Substitutions in a nanobody against UPF0235 protein EDR02_08970

Target, the bacterial UPF0235 protein EDR02_08970: MRAILSDHPDGAVIEILCQPGAVRNELVGVHSDALKIRLSAPPERGRANRMLCGYVAEVLGVSRGDVRVQSGTRSRRKRLLVVAKSAKDVLVKVADALHRQA

Starting nanobody, numbered sequentially along the chain: QVQLVESGGGLVQPGRSLRLSCAASGYTFSIYFVAWYRQAPGKQRELVASIFLEDYTNYADSVKGRFTISRDNGKNTVYLQMNSLKPEDTAVYYCNVNRDNYWGQGTQVTVSS

Folding the sequences together gives this model.
């Protein structure tokens, strides 16, 4: 099942579980029905959210403005909107990235 | 705590096949990233194959076309079918779930005349 991703009229939504304060940004895997991501950002919410969106944009090969926090701005569990991409496209990119980082 | 048990290794001649199994408790493989790694003596551990969710698979170039990763969610098991084995495939093979630091003892594969 693809519970971590769903289609949206403007693109795709991905469920994220953030782990800030890490040494580097990395994709970890699926935990609790979310894509777990380690971030090197300090715990300040604005910096962590900007870093998260930038990192996800890098992983997906899209511009930073195409990845936006849809909900969970103050939570480790967040929903990100990826503009103009289908859930399937995002899944393929995530799978490739997990493999390369492994 | 996740417990991972690799099995199916052995000593085989070049050109033969083996099927490795990775059995995990406490996990449902249908929603997770699972990978097979191998490590030969004196070498770094390398990623061999991965499966994300139900059917998003990737392979190292050195095994592409010869190895196939698959899963059986009813048995909580991931397999690595290894065909056309070569001496350079000799290694201890490990499985890993969601890039966790939980590693089993691995299963030895030796390909030798």
């Amino acid at each position: 099942m693809r519970a971590i991703l769903s289609d949206h009229p403007d693109g795709a939504v991905i469920e994220i579980l953030c782990q800030p304060g890490a040494v580097r940004n990395e994709l970890v895997g699926v935990h609790s029905d979310a894509l777990k991501i380690r971030l090197s950002a300090p715990p300040e919410r604005g910096r962590a959210n900007r870093m998260l969106c930038g990192y996800v944009a890098e992983v997906l090969g899209v511009s930073r403005g195409d990845v936006r926090v849809q909900s969970g701005t103050r939570s480790r569990r967040k929903r990100l909107l990826v503009v103009a991409k289908s859930a399937k496209d995002v899944l393929v990119k995530v799978a490739d990235a997990l493999h390369r980082q492994a | 705590q996740v417990q991972l048990v690799e099995s199916g290794g052995g000593l085989v001649q070049p050109g033969r096949s083996l099927r490795l199994s990775c059995a995990a408790s406490g996990y449902t493989f249908s929603i997770y990233f699972v990978a097979w790694y191998r490590q030969a003596p004196g070498k770094q551990r390398e990623l061999v194959a991965s499966i994300f969710l139900e059917d998003y698979t990737n392979y190292a170039d050195s095994v592409k076309g010869r190895f196939t990763i698959s899963r059986d969610n009813g048995k909580n098991t991931v397999y690595l079918q290894m065909n056309s084995l070569k001496p350079e495939d000799t290694a201890v093979y490990y499985c890993n779930v969601n890039r966790d630091n939980y590693w089993g003892q691995g299963t030895q594969v030796t390909v030798s005349s």

All structures and binding effects described here were computed, and none were measured.

Trial 1 made R99K in the binder's CDR3. The arginine formed a salt bridge with target E26, hydrogen-bonded to the backbone of L27 and Q101, and lay against V28 and Q101. Predicted affinity was essentially unchanged, and the starting design remained the baseline. Lysine kept the salt bridge and the L27 and V28 contacts, exchanging Q101 for A102. Another long, positively charged side chain could apparently do much the same job.

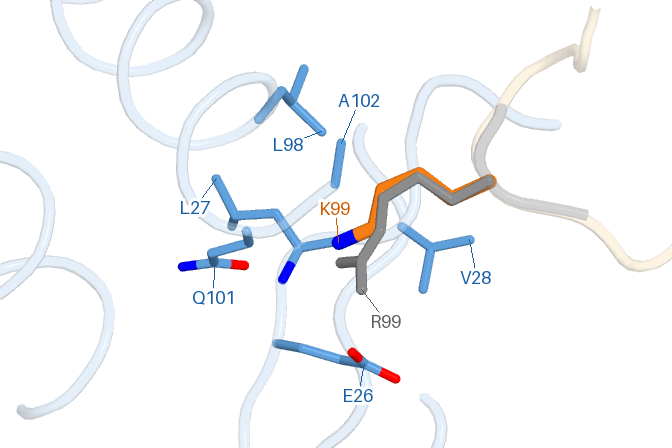
R99K near target E26, L27, V28 and Q101, with the old side chain gray, the new one orange and target residues blue. These views use one predicted model apiece and draw its polar contacts as dashes; the discussion ignores those that don't recur across predictions.

Trial 2 tested F52Y in CDR2, where the phenylalanine sat among target V30 and helix residues L91, V94, A95 and L98. The substitution was predicted to be severely damaging. No reliable binding pose emerged, perhaps because this hydrophobic patch offered little room and no partner for a hydroxyl.

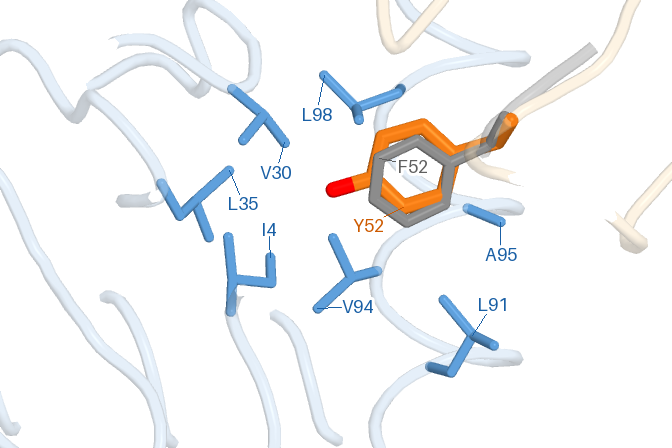
F52Y among target V30, L91, V94, A95 and L98.

In trial 3, Y32R replaced a CDR1 tyrosine that rested on target V30. Predicted affinity fell sharply. The complex could not be modelled with confidence, and a charged side chain was probably a poor match for the nonpolar valine.

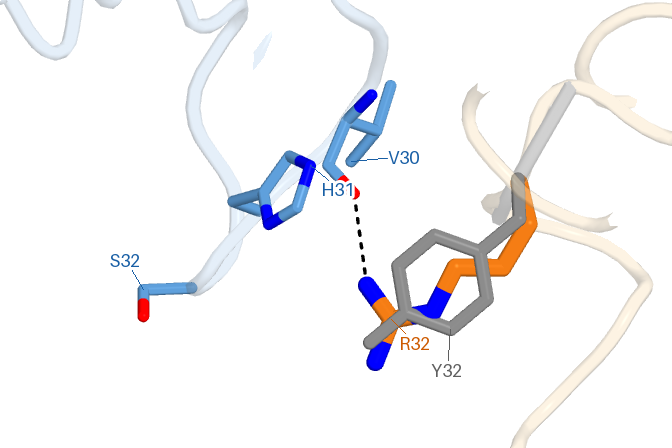
Y32R beside target V30, H31 and S32.

Trial 4 returned to binder F52, nestled between target V30 and the helix, with F52W. This was predicted to be very damaging, and the pose became uncertain. Tryptophan and tyrosine both add bulk and a polar group, suggesting a site closely fitted to phenylalanine.

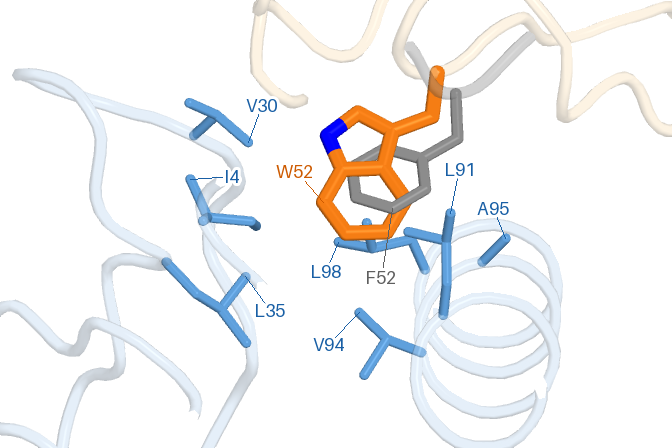
F52W with target V30, L91, V94, A95 and L98.

Trial 5 introduced R99P at the binder arginine that reached target E26 and the backbone of L27 and Q101. Predicted affinity dropped steeply, and no dependable pose was found. Proline cannot donate hydrogen bonds or form a salt bridge, and it may also have distorted the short CDR3.

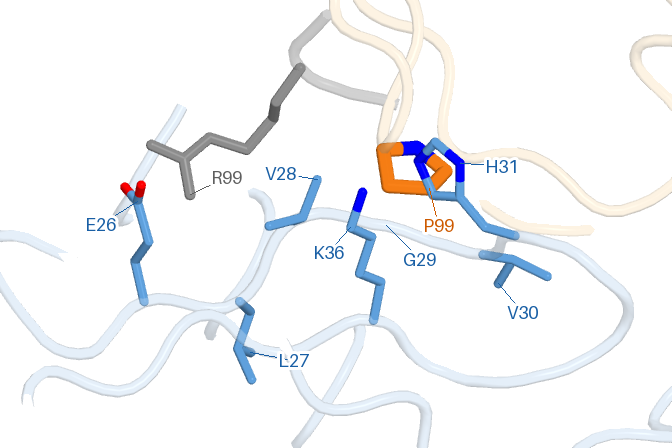
R99P laid onto the baseline pose, near target E26, L27 and V28.

Trial 6 exchanged the same arginine, which also leaned on target V28 and Q101, for an aromatic residue with R99Y. The predicted damage was large. The model settled on no clear pose, and a rigid, neutral ring presumably could not reach the target's backbone oxygens as arginine and lysine did.

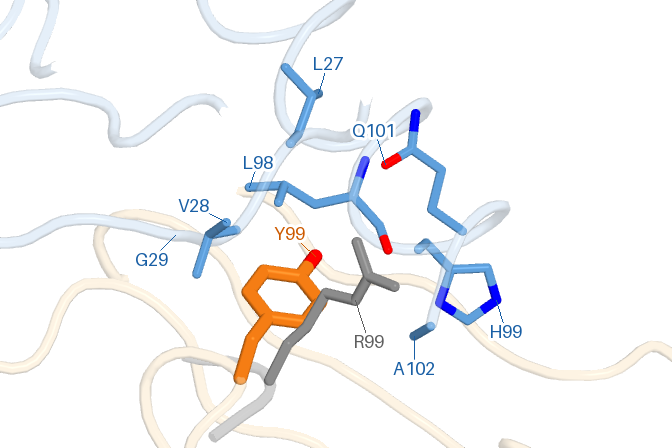
R99Y laid onto the baseline pose, near target L27, V28 and Q101.

In trial 7, F33L altered a CDR1 ring that touched target L98 and A102. Predicted affinity decreased greatly, leaving no trustworthy pose. Leucine is also hydrophobic, so the ring's size or flat shape probably mattered.

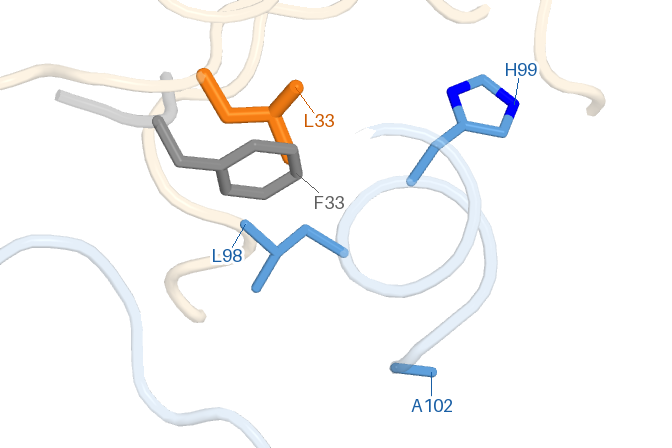
F33L facing target L98, H99 and A102.

Trial 8 made S30D at a CDR1 serine that only grazed target M1. The change was predicted to be tolerated, with no clear gain, and was not kept. Aspartate found no stable partner, consistent with a position at the edge of the interface.

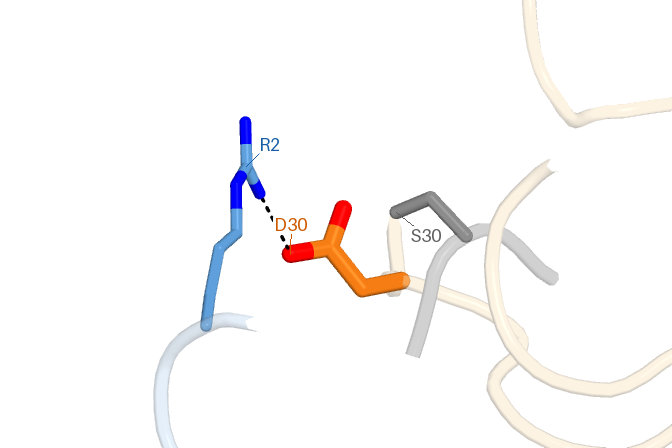
S30D near target R2.

Trial 9 made D100T in CDR3, where the aspartate brushed target H31. Predicted affinity increased, and this design became the baseline. Threonine itself made no lasting contact, but the surrounding interface adjusted. Binder N98 gained a backbone-to-backbone hydrogen bond with target V30, binder R99 bonded to the backbone of target V28, and binder Y32 reached target I4. Meanwhile binder F33 and Y37 left target A102, and binder F52 left target V30. Removing the charge may have helped CDR3 settle along the target strand, though the contacts did not establish a cause.

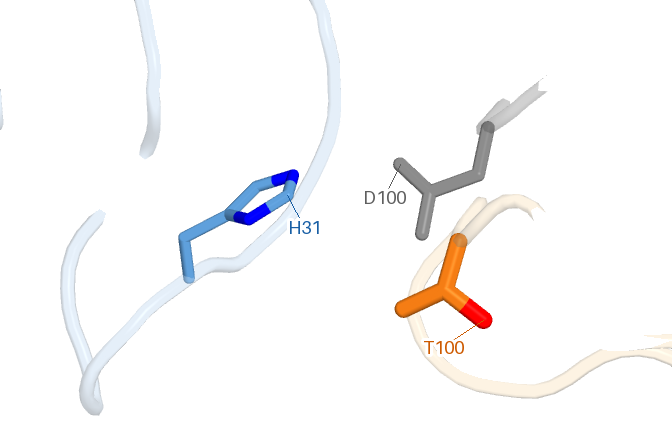
D100T beside target H31.

Trial 10 tested F33V on the new baseline, in which the phenylalanine lay against target L98 and H99. It was predicted to be highly damaging, and the placement of the binder was unreliable. Like leucine, valine probably covered too little of the helix.

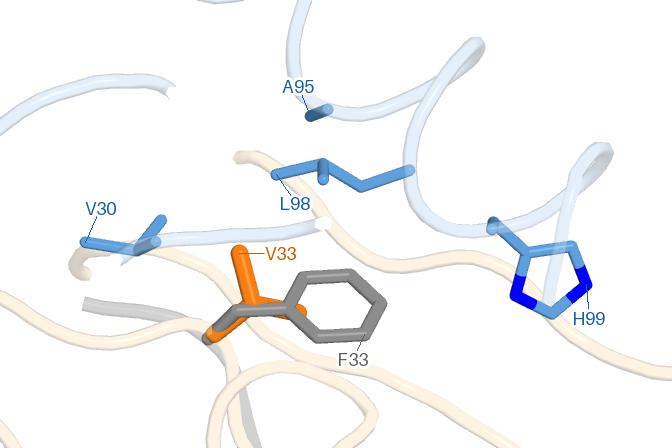
F33V laid onto the baseline pose, near target A95, L98 and H99.

Trial 11 added a hydroxyl to that ring against target L98 and H99, giving F33Y. Predicted affinity decreased, though less than with leucine or valine. Tyrosine kept L98 but lost H99, and binder S50 also stopped packing against that histidine. The ring seemed to preserve the pose while the hydroxyl disturbed the local fit.

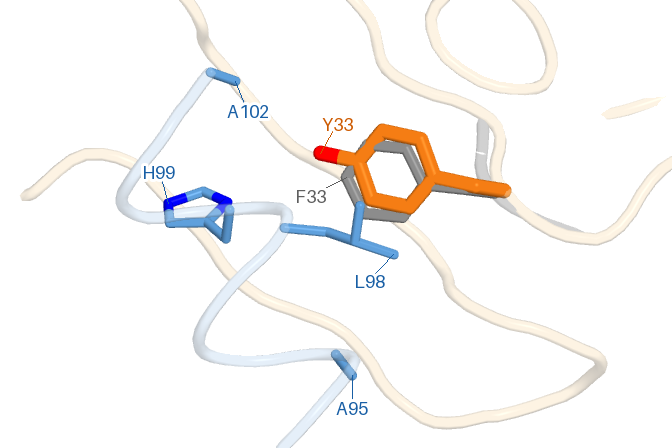
F33Y with target A95, L98 and H99.

In trial 12, N98V replaced the CDR3 asparagine that lay against target V30 and paired with its backbone. A large decrease in predicted affinity followed. The pose shifted, leaving valine in only faint contact with target L98. Binder F52, L53 and Y56 picked up target V30, I4 and A95, respectively, but binder Y32 lost target I4, binder S50 lost its packing on target H99, and binder N58 lost its hydrogen bond to target D96. Although the V30 bond used the main chain, the compact polar side chain may have been needed to position it.

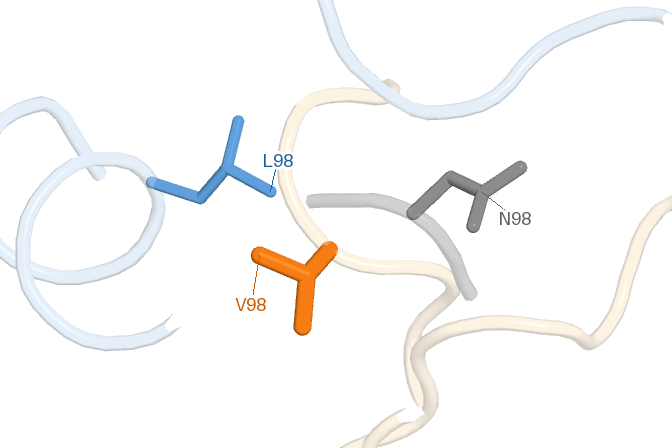
N98V near target L98, with the baseline binder laid onto the new pose.

Trial 13 made Y32L, at a binder tyrosine that now touched target I4, V30 and D33. The substitution was predicted to be advantageous and joined D100T in the baseline. Leucine retained I4 and V30 and gave up D33. Together with the arginine result, this suggested that the position needed a nonpolar fit to those aliphatic residues, with no requirement for a ring.

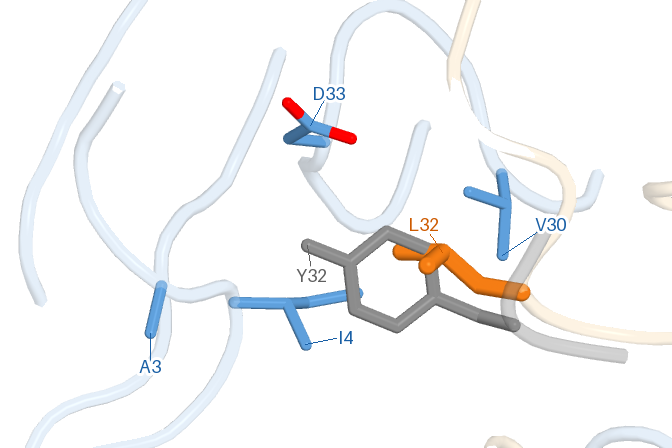
Y32L with target I4, V30 and D33.

Trial 14 revisited binder N98, still paired with the backbone of target V30, with N98Y. Predicted affinity was much lower, and no credible pose remained. Both a branched residue and a bulky one had now fared badly, possibly because each upset the close approach of CDR3 to the strand.

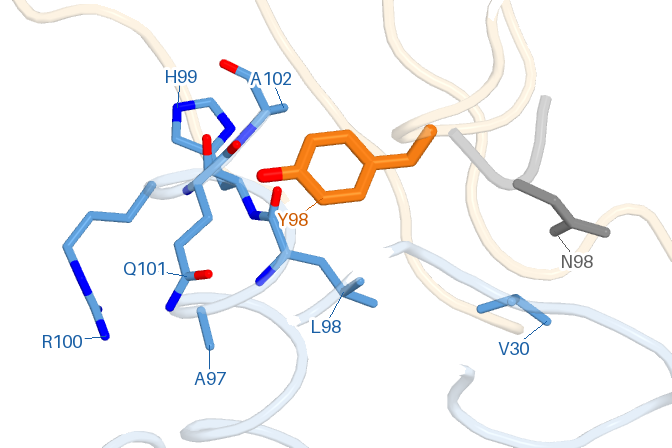
N98Y laid onto the baseline pose, near target V30, L98 and H99.

Trial 15 tested R99F. In this baseline the arginine hydrogen-bonded to the backbone of target L27, V28, L98 and Q101 and touched G29, Q101 and A102. The substitution was predicted to be strongly damaging, with the binding mode unresolved. Phenylalanine's side chain has no hydrogen-bond donor, which supported the idea that this site wanted a flexible, positively charged one.

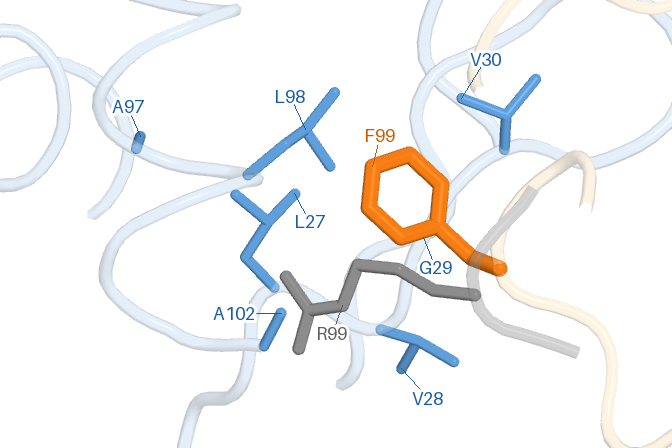
R99F laid onto the baseline pose, near target L27, V28, G29 and L98.

Trial 16 made Y56W in CDR2, where the tyrosine rested on target L91 and V92. Predicted affinity decreased markedly. The larger ring may not have fitted against the helix, but without a reliable pose the contacts could not explain the loss.

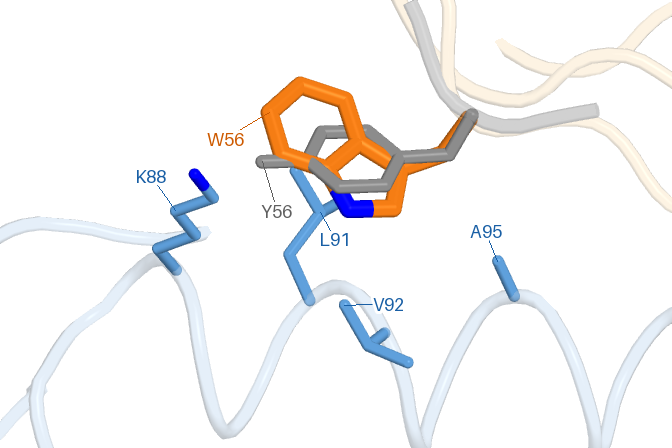
Y56W beside target L91, V92 and A95.

In trial 17, N58L replaced a CDR2 asparagine that hydrogen-bonded to target D96 and touched H99. Predicted affinity increased substantially, and the substitution was kept. Leucine lay against target A95, D96 and H99. Binder Y37 regained target A102 as binder R99 lost it, and binder F52 reached target L5. Extending the nonpolar cover of the helix probably outweighed the loss of a hydrogen bond that water could replace.

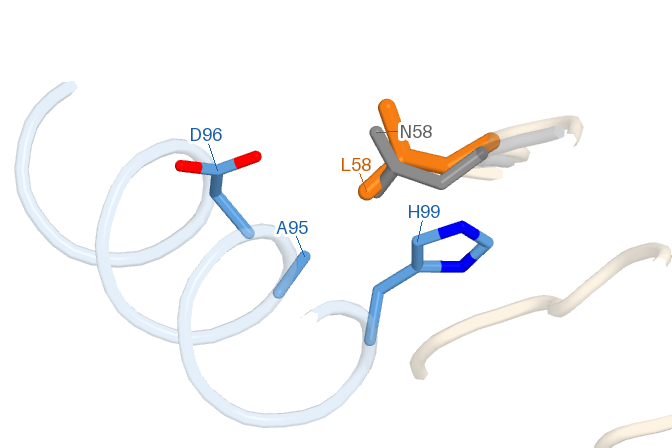
N58L against target A95, D96 and H99.

The best design carried Y32L, N58L and D100T, and its predicted affinity was far higher than that of the start, with a confidently modelled interface.

Final sequence: QVQLVESGGGLVQPGRSLRLSCAASGYTFSILFVAWYRQAPGKQRELVASIFLEDYTLYADSVKGRFTISRDNGKNTVYLQMNSLKPEDTAVYYCNVNRTNYWGQGTQVTVSS

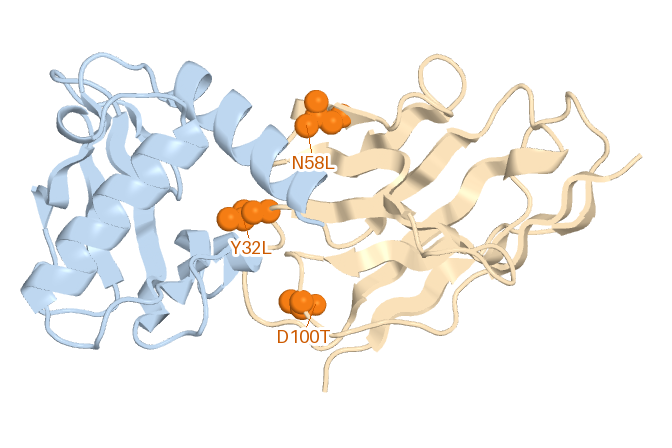
The final complex, with the target pale blue, the binder pale orange and the substituted side chains as orange spheres.

The predictions favored a binder that covered the target's C-terminal helix with closely fitted, largely hydrophobic side chains. Phenylalanine was preferred at binder position 52, against target L5, L91, V94, A95 and L98, and at position 33, against target L98. Binder Y56 and L58 extended this cover from target L91 to H99, and binder L32 suited target I4 and V30 nearby. Binder Y37, L47, S50 and L53 also touched the helix, and binder F29 and S30 met the target's H31 to D33 segment in the final model, but their contributions there were not tested.

Along the target strand from L27 to V30, the predictions favored hydrogen bonds to the backbone, with asparagine at binder position 98 and arginine at 99, where lysine was tolerated in the starting design. Threonine was preferred to aspartate at 100. They disfavored extra bulk at 52 and 56, a hydroxyl on the ring at 33 or 52, smaller aliphatic residues at 33, arginine at 32, valine or tyrosine at 98, and proline or aromatic residues at 99.